The target is a bacterial cupin type-2 domain-containing protein.

Target sequence: MRAADAAPRTKPSNYPEPFASRMTGREKRALGDVFGLRNFGVNQTRLAPGAISALRHHHTKQDEFIYILQGHPTLLTDEGATALAPGMCAGFVAGSGNGHQLMNQTEDDVVYLEVGDRTPGDEGHYPDDDLQAVMRDGAWVFMHKDGTPYPSTKTP

Starting minibinder: GPPRKSLFIRFADEAEMEAVIEALGLELLYDPEEEDESAPITPTRIEREGLPPLVRFRGTEEDRQRALKEILRLQRELRR

A model of the two together, with the target as the first chain:
């Protein structure tokens, strides 16, 4: 199948507010799920001008990989900002603690492939935001860094 | 001179955008024809329709990178 024929994900973000609205202009196509893949996720993600891939974050158990298909995103890590171009890739080893994020700071769309494993018991940590996430019963639970839950009705 | 190009920043809301623009000492524009090409960096608002604000910062590469570093720092301060 062509990736463009996979429907975009209908839920724009699982983040609680005020973080969910910051994902404006991101569109994900869950290609791996179309084929029933269970051990890792594969998305083709489009970022309009000004959009971000996610809040800057790192995982404790799940590896991540990205490959740039179109456009010139900025990769932000603990080491700083790096310009990327089509054909460039990056990997983020689980447990490294290196907060990472793509930003489209150009006037053109960015398109990239992202791969993430689905190792159970993962946590997400967000260096720049009062946010953390733990996986409980197959779902992400979001809370303040002190463990207080966000006041949201979107949590199952 | 060095070419002037665009840096696009989407702010979380109007308040963050206004605070950052003020802290940079800049005047936010709404019409690209009002841009002063002699200014080191010029911010023009691109979208106005109920979405989080998108601003185009136009300048040389050096001036865009200087602005980006300061914008990221200010955004972190405003999120505390």
């Amino acid at each position: 199948m062509r990736a463009a024929d996979a429907a975009p994900r209908t839920k724009p973000s699982n983040y609680p507010e005020p973080f969910a609205s910051r994902m404006t202009g991101r569109e994900k196509r869950a290609l791996g799920d179309v084929f029933g893949l269970r051990n890792f996720g594969v998305n083709q993600t489009r970022l309009a001008p000004g959009a971000i891939s996610a809040l800057r974050h790192h995982h404790t158990k799940q590896d991540e990989f990205i490959y740039i298909l179109q456009g010139h995103p900025t990769l932000l890590t603990d080491e700083g900002a790096t310009a990327l171009a089509p054909g460039m890739c990056a990997g983020f080893v689980a447990g490294s603690g290196n907060g990472h994020q793509l930003m489209n700071q150009t006037e053109d769309d960015v398109v990239y492939l992202e791969v993430g494993d689905r190792t159970p018991g993962d946590e997400g940590h967000y260096p720049d935001d009062d946010l953390q996430a733990v996986m409980r019963d197959g779902a992400w639970v979001f809370m303040h860094k002190d463990g207080t839950p966000y006041p949201s009705t979107k949590t199952p | 001179g060095p070419p002037r190009k665009s840096l696009f920043i989407r702010f979380a809301d109007e308040a963050e955008m206004e605070a950052v623009i003020e802290a940079l000492g800049l005047e936010l524009l709404y019409d690209p024809e009002e841009e002063d090409e002699s200014a080191p960096i010029t911010p023009t608002r691109i979208e106005r329709e109920g979405l989080p604000p998108l601003v185009r910062f136009r300048g040389t590469e050096e001036d865009r990178q200087r602005a980006l570093k300061e914008i990221l720092r200010l955004q972190r301060e405003l999120r505390r």

All structures and outcomes here come from comparing computer predictions, not from measurements.

## Mutant 1

How does changing the binder's P to R at position 52, L to N at 54 and R to K at 79 affect affinity?

Result: It probably falls, so the starting design remains the template, the best design so far. In the template, binder P52 rests against target T24, and binder L54 grazes target P49 and G50. Polar replacements may suit this patch poorly, but the mutant cannot be placed reliably.

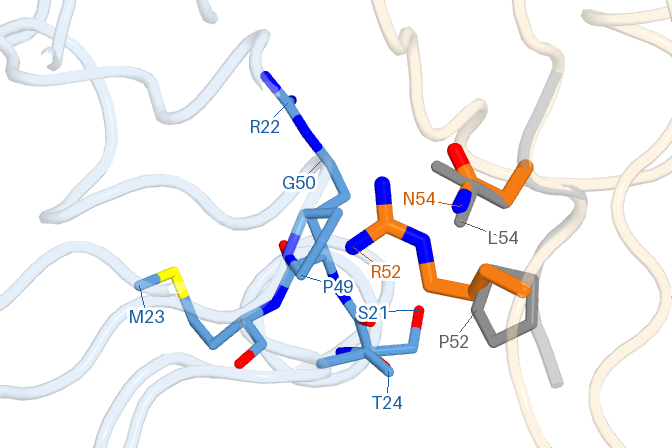
P52R and L54N, overlaid on the template's pose near target T24, P49 and G50, with old side chains gray, new ones orange and target residues blue. The close-ups each come from a single predicted structure, whose polar contacts are dashed; the text counts only contacts that most of the models share.

## Mutant 2

What happens to binding with R to N at position 10, M to K at 17 and R to S at 45?

Result: It likely stays put, and the template is kept. Of the original residues, only R10 steadily touches the target, at T24 and G50. The mutant's pose is uncertain, but that arginine seems to contribute little.

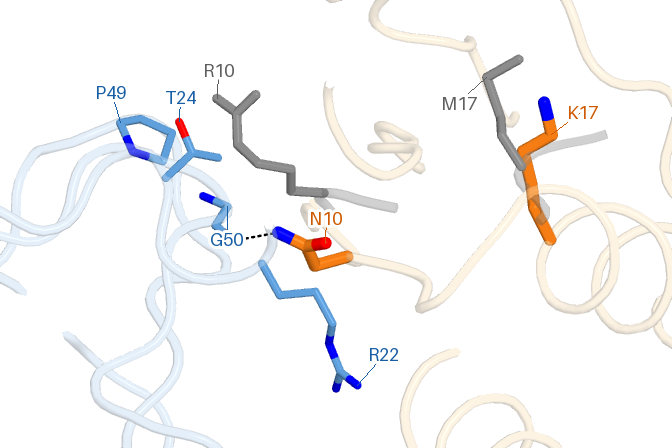
R10N and M17K, with target R22, T24, P49 and G50.

## Mutant 3

Up, down or flat: how does F to N at position 8 affect binding?

Result: Down, by prediction. F8, on the binder's first strand, lies against target P49, Q105, T106 and E107 and forms a backbone hydrogen bond with Q105. The mutant has no dependable pose, perhaps because small, polar asparagine cannot cover that surface.

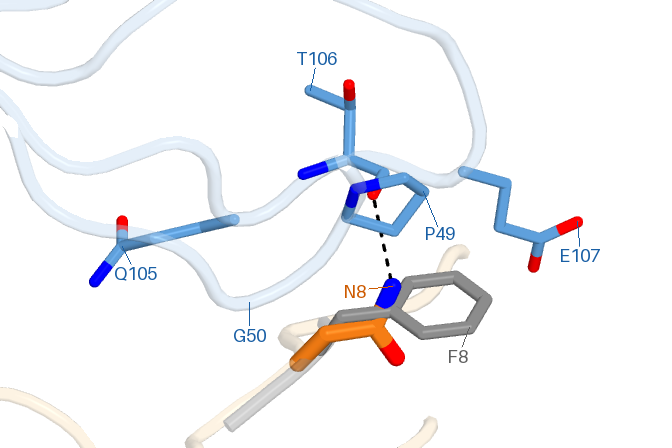
F8N beside target P49, Q105, T106 and E107.

## Mutant 4

How does R to Q at position 10 change affinity?

Result: It probably rises greatly, and this mutant becomes the template. Where arginine leans on target T24 and G50, glutamine sits against target R22 and hydrogen bonds to its backbone. A neutral amide plausibly suits this positively charged neighbor better. Binder S6 also gains a hydrogen bond to target E107, and binder R79 meets target D128.

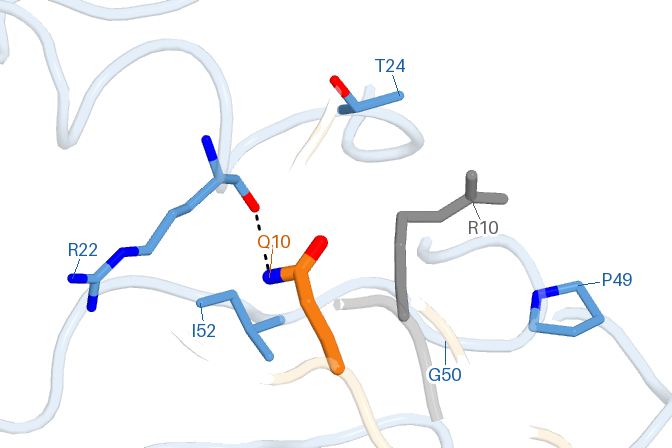
R10Q among target R22, T24 and G50.

## Mutant 5

What happens to binding with I to L at position 9, Q to N at 10 and T to N at 42?

Result: It likely drops sharply, and no clear pose emerges. Binder I9 only brushes target Q105, and binder T42 has no stable contact, so suspicion falls on position 10. Asparagine keeps the amide but is one carbon shorter, and may not reach the backbone of target R22.

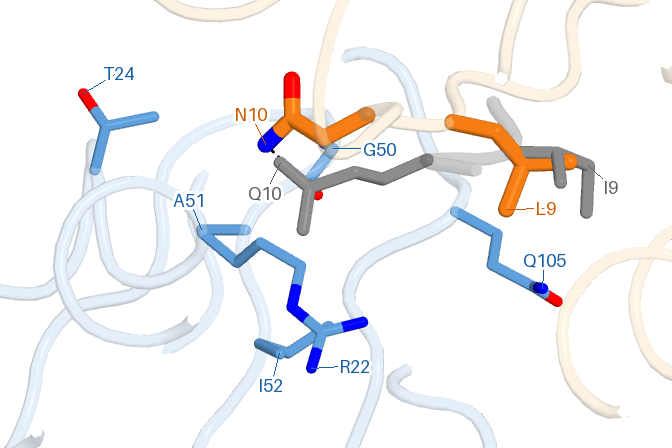
Q10N and I9L, with target R22, G50 and Q105.

## Mutant 6

Up, down or flat: what does Q to I at position 10 do to binding?

Result: Far down, in the prediction. Isoleucine's side chain cannot make glutamine's hydrogen bond to target R22. The pose is unresolved, but this lone replacement shows how much the modelled interface depends on binder Q10.

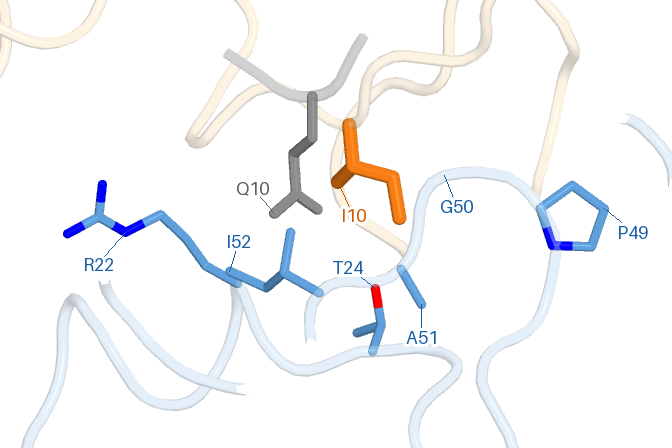
Q10I near target R22, G50 and I52.

## Mutant 7

How do A to Y at position 12, L to T at 54 and R to T at 79 change affinity?

Result: They probably lower it substantially. In the template, binder A12 skims target R22, binder L54 skims target P49 and G50, and binder R79 touches target D128. Tyrosine may be too bulky, but with three replacements and no trustworthy pose, the cause stays open.

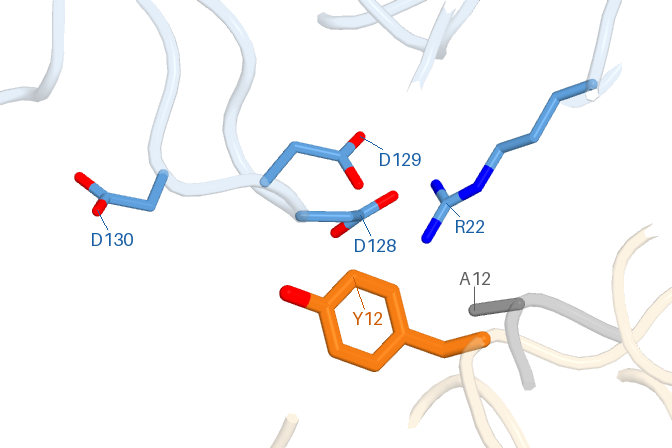
A12Y with target R22, D128, D129 and D130.

## Mutant 8

What happens to binding with P to E at position 3?

Result: It likely goes up, and E3 joins the template. Neither residue at this loop position steadily touches the target, and binder L72 loses its contact with target L76. The contacts do not explain the gain.

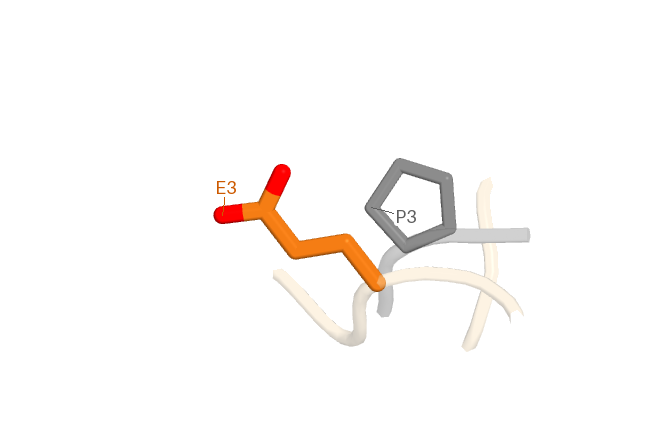
P3E, with no target residue near enough to draw.

## Mutant 9

Up, down or flat: how do Q to D at position 10, A to W at 12 and R to M at 80 affect binding?

Result: Steeply down, as computed, with no settled pose. Binder A12 and R80 make only glancing contacts, whereas Q10 bonds to the backbone of target R22. Shorter, charged aspartate may lose that bond, though tryptophan's bulk could also hurt.

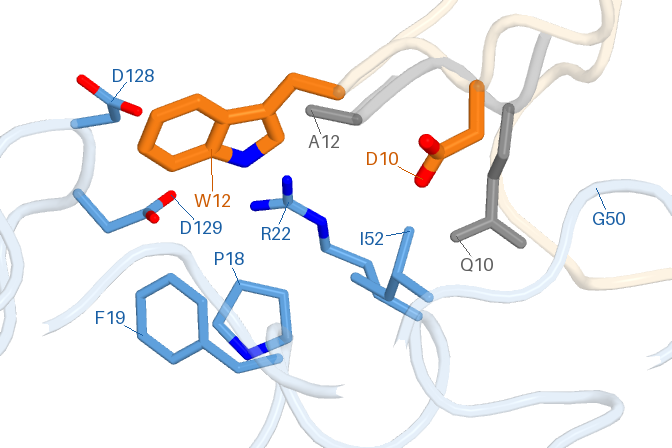
Q10D and A12W near target R22, G50, I52 and D128.

## Mutant 10

How do L to I at position 28, R to V at 45 and R to K at 73 change affinity?

Result: They probably leave it about the same, and the template stands. None of these positions holds a target contact before or after, which fits the outcome.

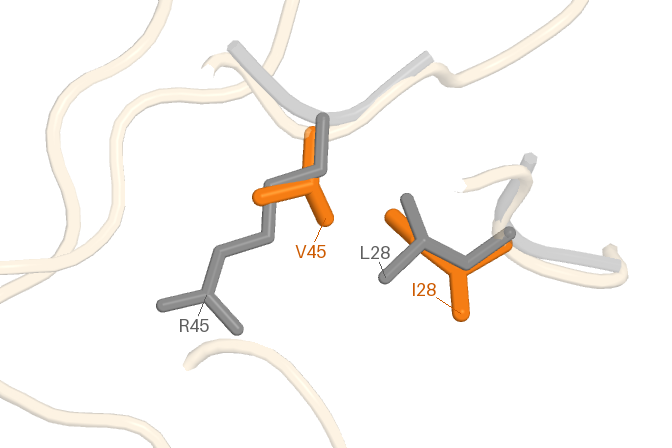
L28I and R45V, with no target residue within drawing range.

## Mutant 11

What happens to binding with F to I at position 8, R to Q at 58 and R to I at 79?

Result: It likely falls a long way. Binder I8 keeps the backbone bond to target Q105 but no longer reaches P49. Position 58 loses a faint contact with target E107, and position 79 leaves target D128. Among other shifts, binder S6 loses a backbone hydrogen bond to target E107. Removing two arginines near acidic residues may be costly, but no replacement is tested alone.

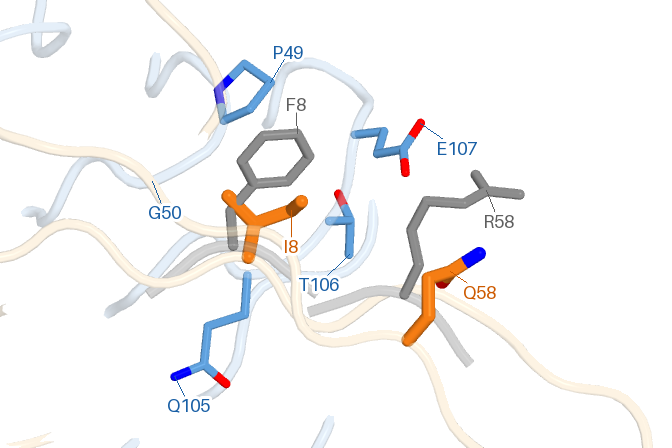
F8I and R58Q, with target P49, Q105 and E107.

## Mutant 12

Up, down or flat: how do F to I at position 8, E to K at 22 and L to A at 51 affect binding?

Result: Up, by prediction, and all three enter the template. Binder I8 keeps its hold on target Q105 and E107 while leaving P49 and T106. Binder A51 touches target T24 as leucine does, and binder position 22 has no steady partner.

Nearby, binder Q10 adds a hydrogen bond to the backbone of target G50, and binder R48 and L54 settle against target T24 and G50, respectively. These gains may outweigh contacts lost around target Q105 and E107. Isoleucine is evidently tolerated at position 8, which suggests that mutant 11 suffers from its arginine replacements.

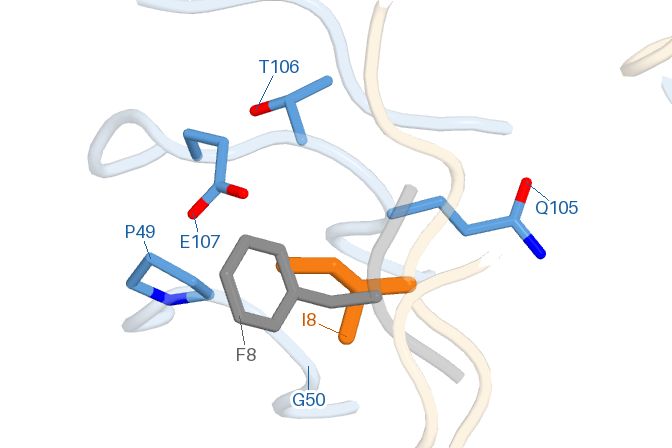
F8I beside target P49, Q105, T106 and E107.

## Mutant 13

How does A to W at position 12 change affinity?

Result: It probably falls steeply. Tryptophan presses against target R22, which alanine hardly reaches, but binder Q10 loses its bond to target G50. The large ring may nudge the interface out of alignment.

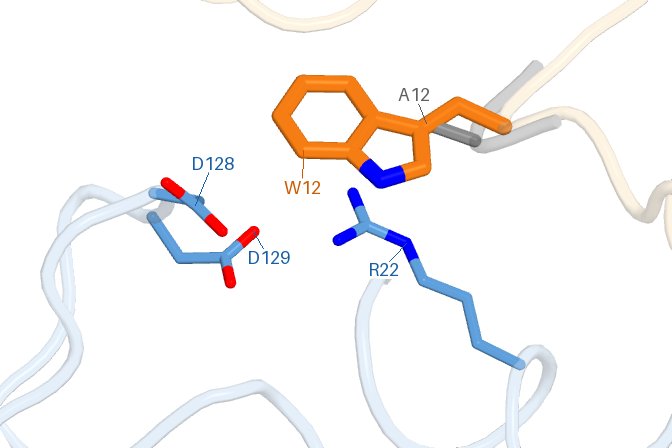
A12W near target R22, D128 and D129.

## Mutant 14

What happens to binding with I to E at position 8, L to I at 54 and L to R at 68?

Result: It likely drops heavily. In the template, binder I8 lies against target Q105 and E107, binder L54 against target G50, and binder L68 grazes target A81 and Q105. Glutamate may be repelled by target E107, though an uncertain pose and the other replacements make this tentative.

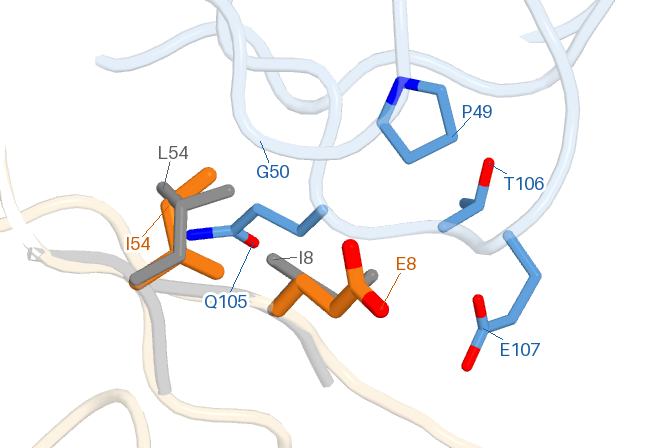
I8E and L54I, overlaid on the template's pose near target G50, Q105 and E107.

## Mutant 15

Up, down or flat: how does R to Q at position 48 affect binding?

Result: Down, as modelled. Arginine rests on target T24, while the shorter glutamine scarcely meets it. Binder Q10 also loses its bond to target G50, so this loop contact may help position the first strand.

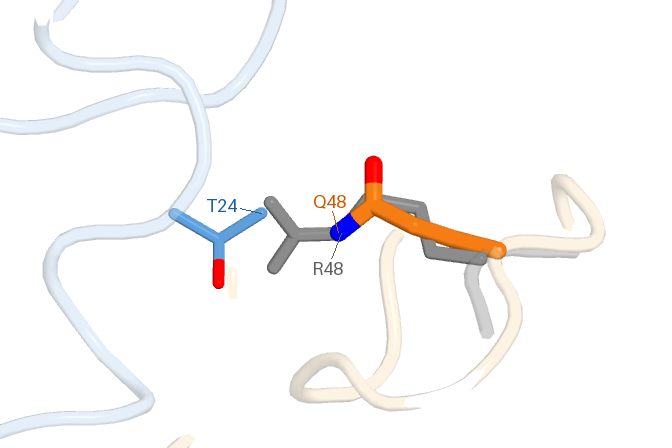
R48Q beside target T24.

## Mutant 16

How does Q to W at position 10 change affinity?

Result: It probably falls greatly. Tryptophan contacts target R22 and I52 but gives up glutamine's hydrogen bonds to the target backbone. New bonds from binder R48 and G50 to target P49 and T24, respectively, apparently fail to compensate.

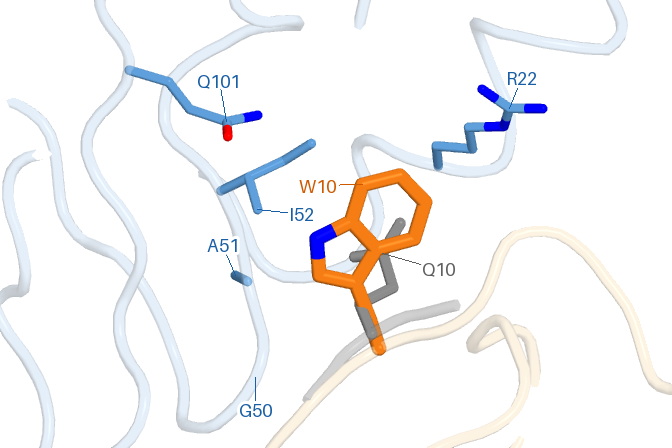
Q10W among target R22, G50 and I52.

## What this target wants

The best design is mutant 12, predicted to bind far better than the start. It carries E3, I8, Q10, K22 and A51.

Final sequence: GPERKSLIIQFADEAEMEAVIKALGLELLYDPEEEDESAPITPTRIEREGAPPLVRFRGTEEDRQRALKEILRLQRELRR

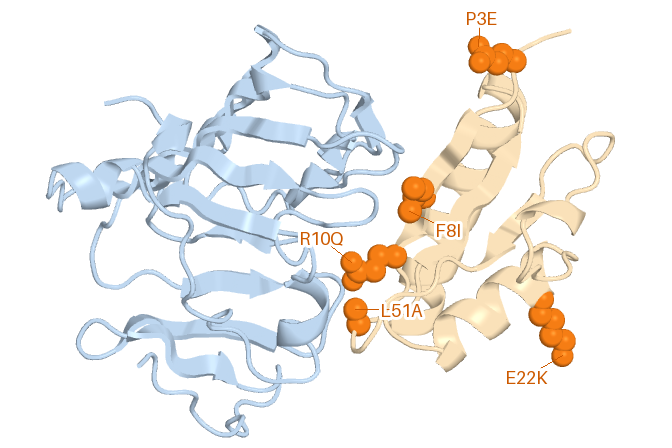
The final complex, with the target pale blue, the binder pale orange and side chains changed from the start as orange spheres.

Above all, the predictions favor glutamine at binder position 10, hydrogen bonding to the backbone of target R22 and G50. On the same strand, they favor a hydrophobic residue at position 8, phenylalanine or isoleucine, whose backbone pairs with target Q105. Long arginine is preferred to glutamine at position 48, against target T24.

The supporting contacts are not tested individually. Binder S6 hydrogen bonds to target E107, and binder R56 forms a salt bridge with it. The binder's nonpolar A51, P52 and L54 cover target T24, S21, R22 and G50. Binder R79 meets target D128, and every mutant replacing it fares worse, despite its closeness to positively charged target R22.

The predictions argue against replacing Q10, putting a polar or acidic side chain at position 8, or placing a bulky aromatic at position 12, even when it adds contact.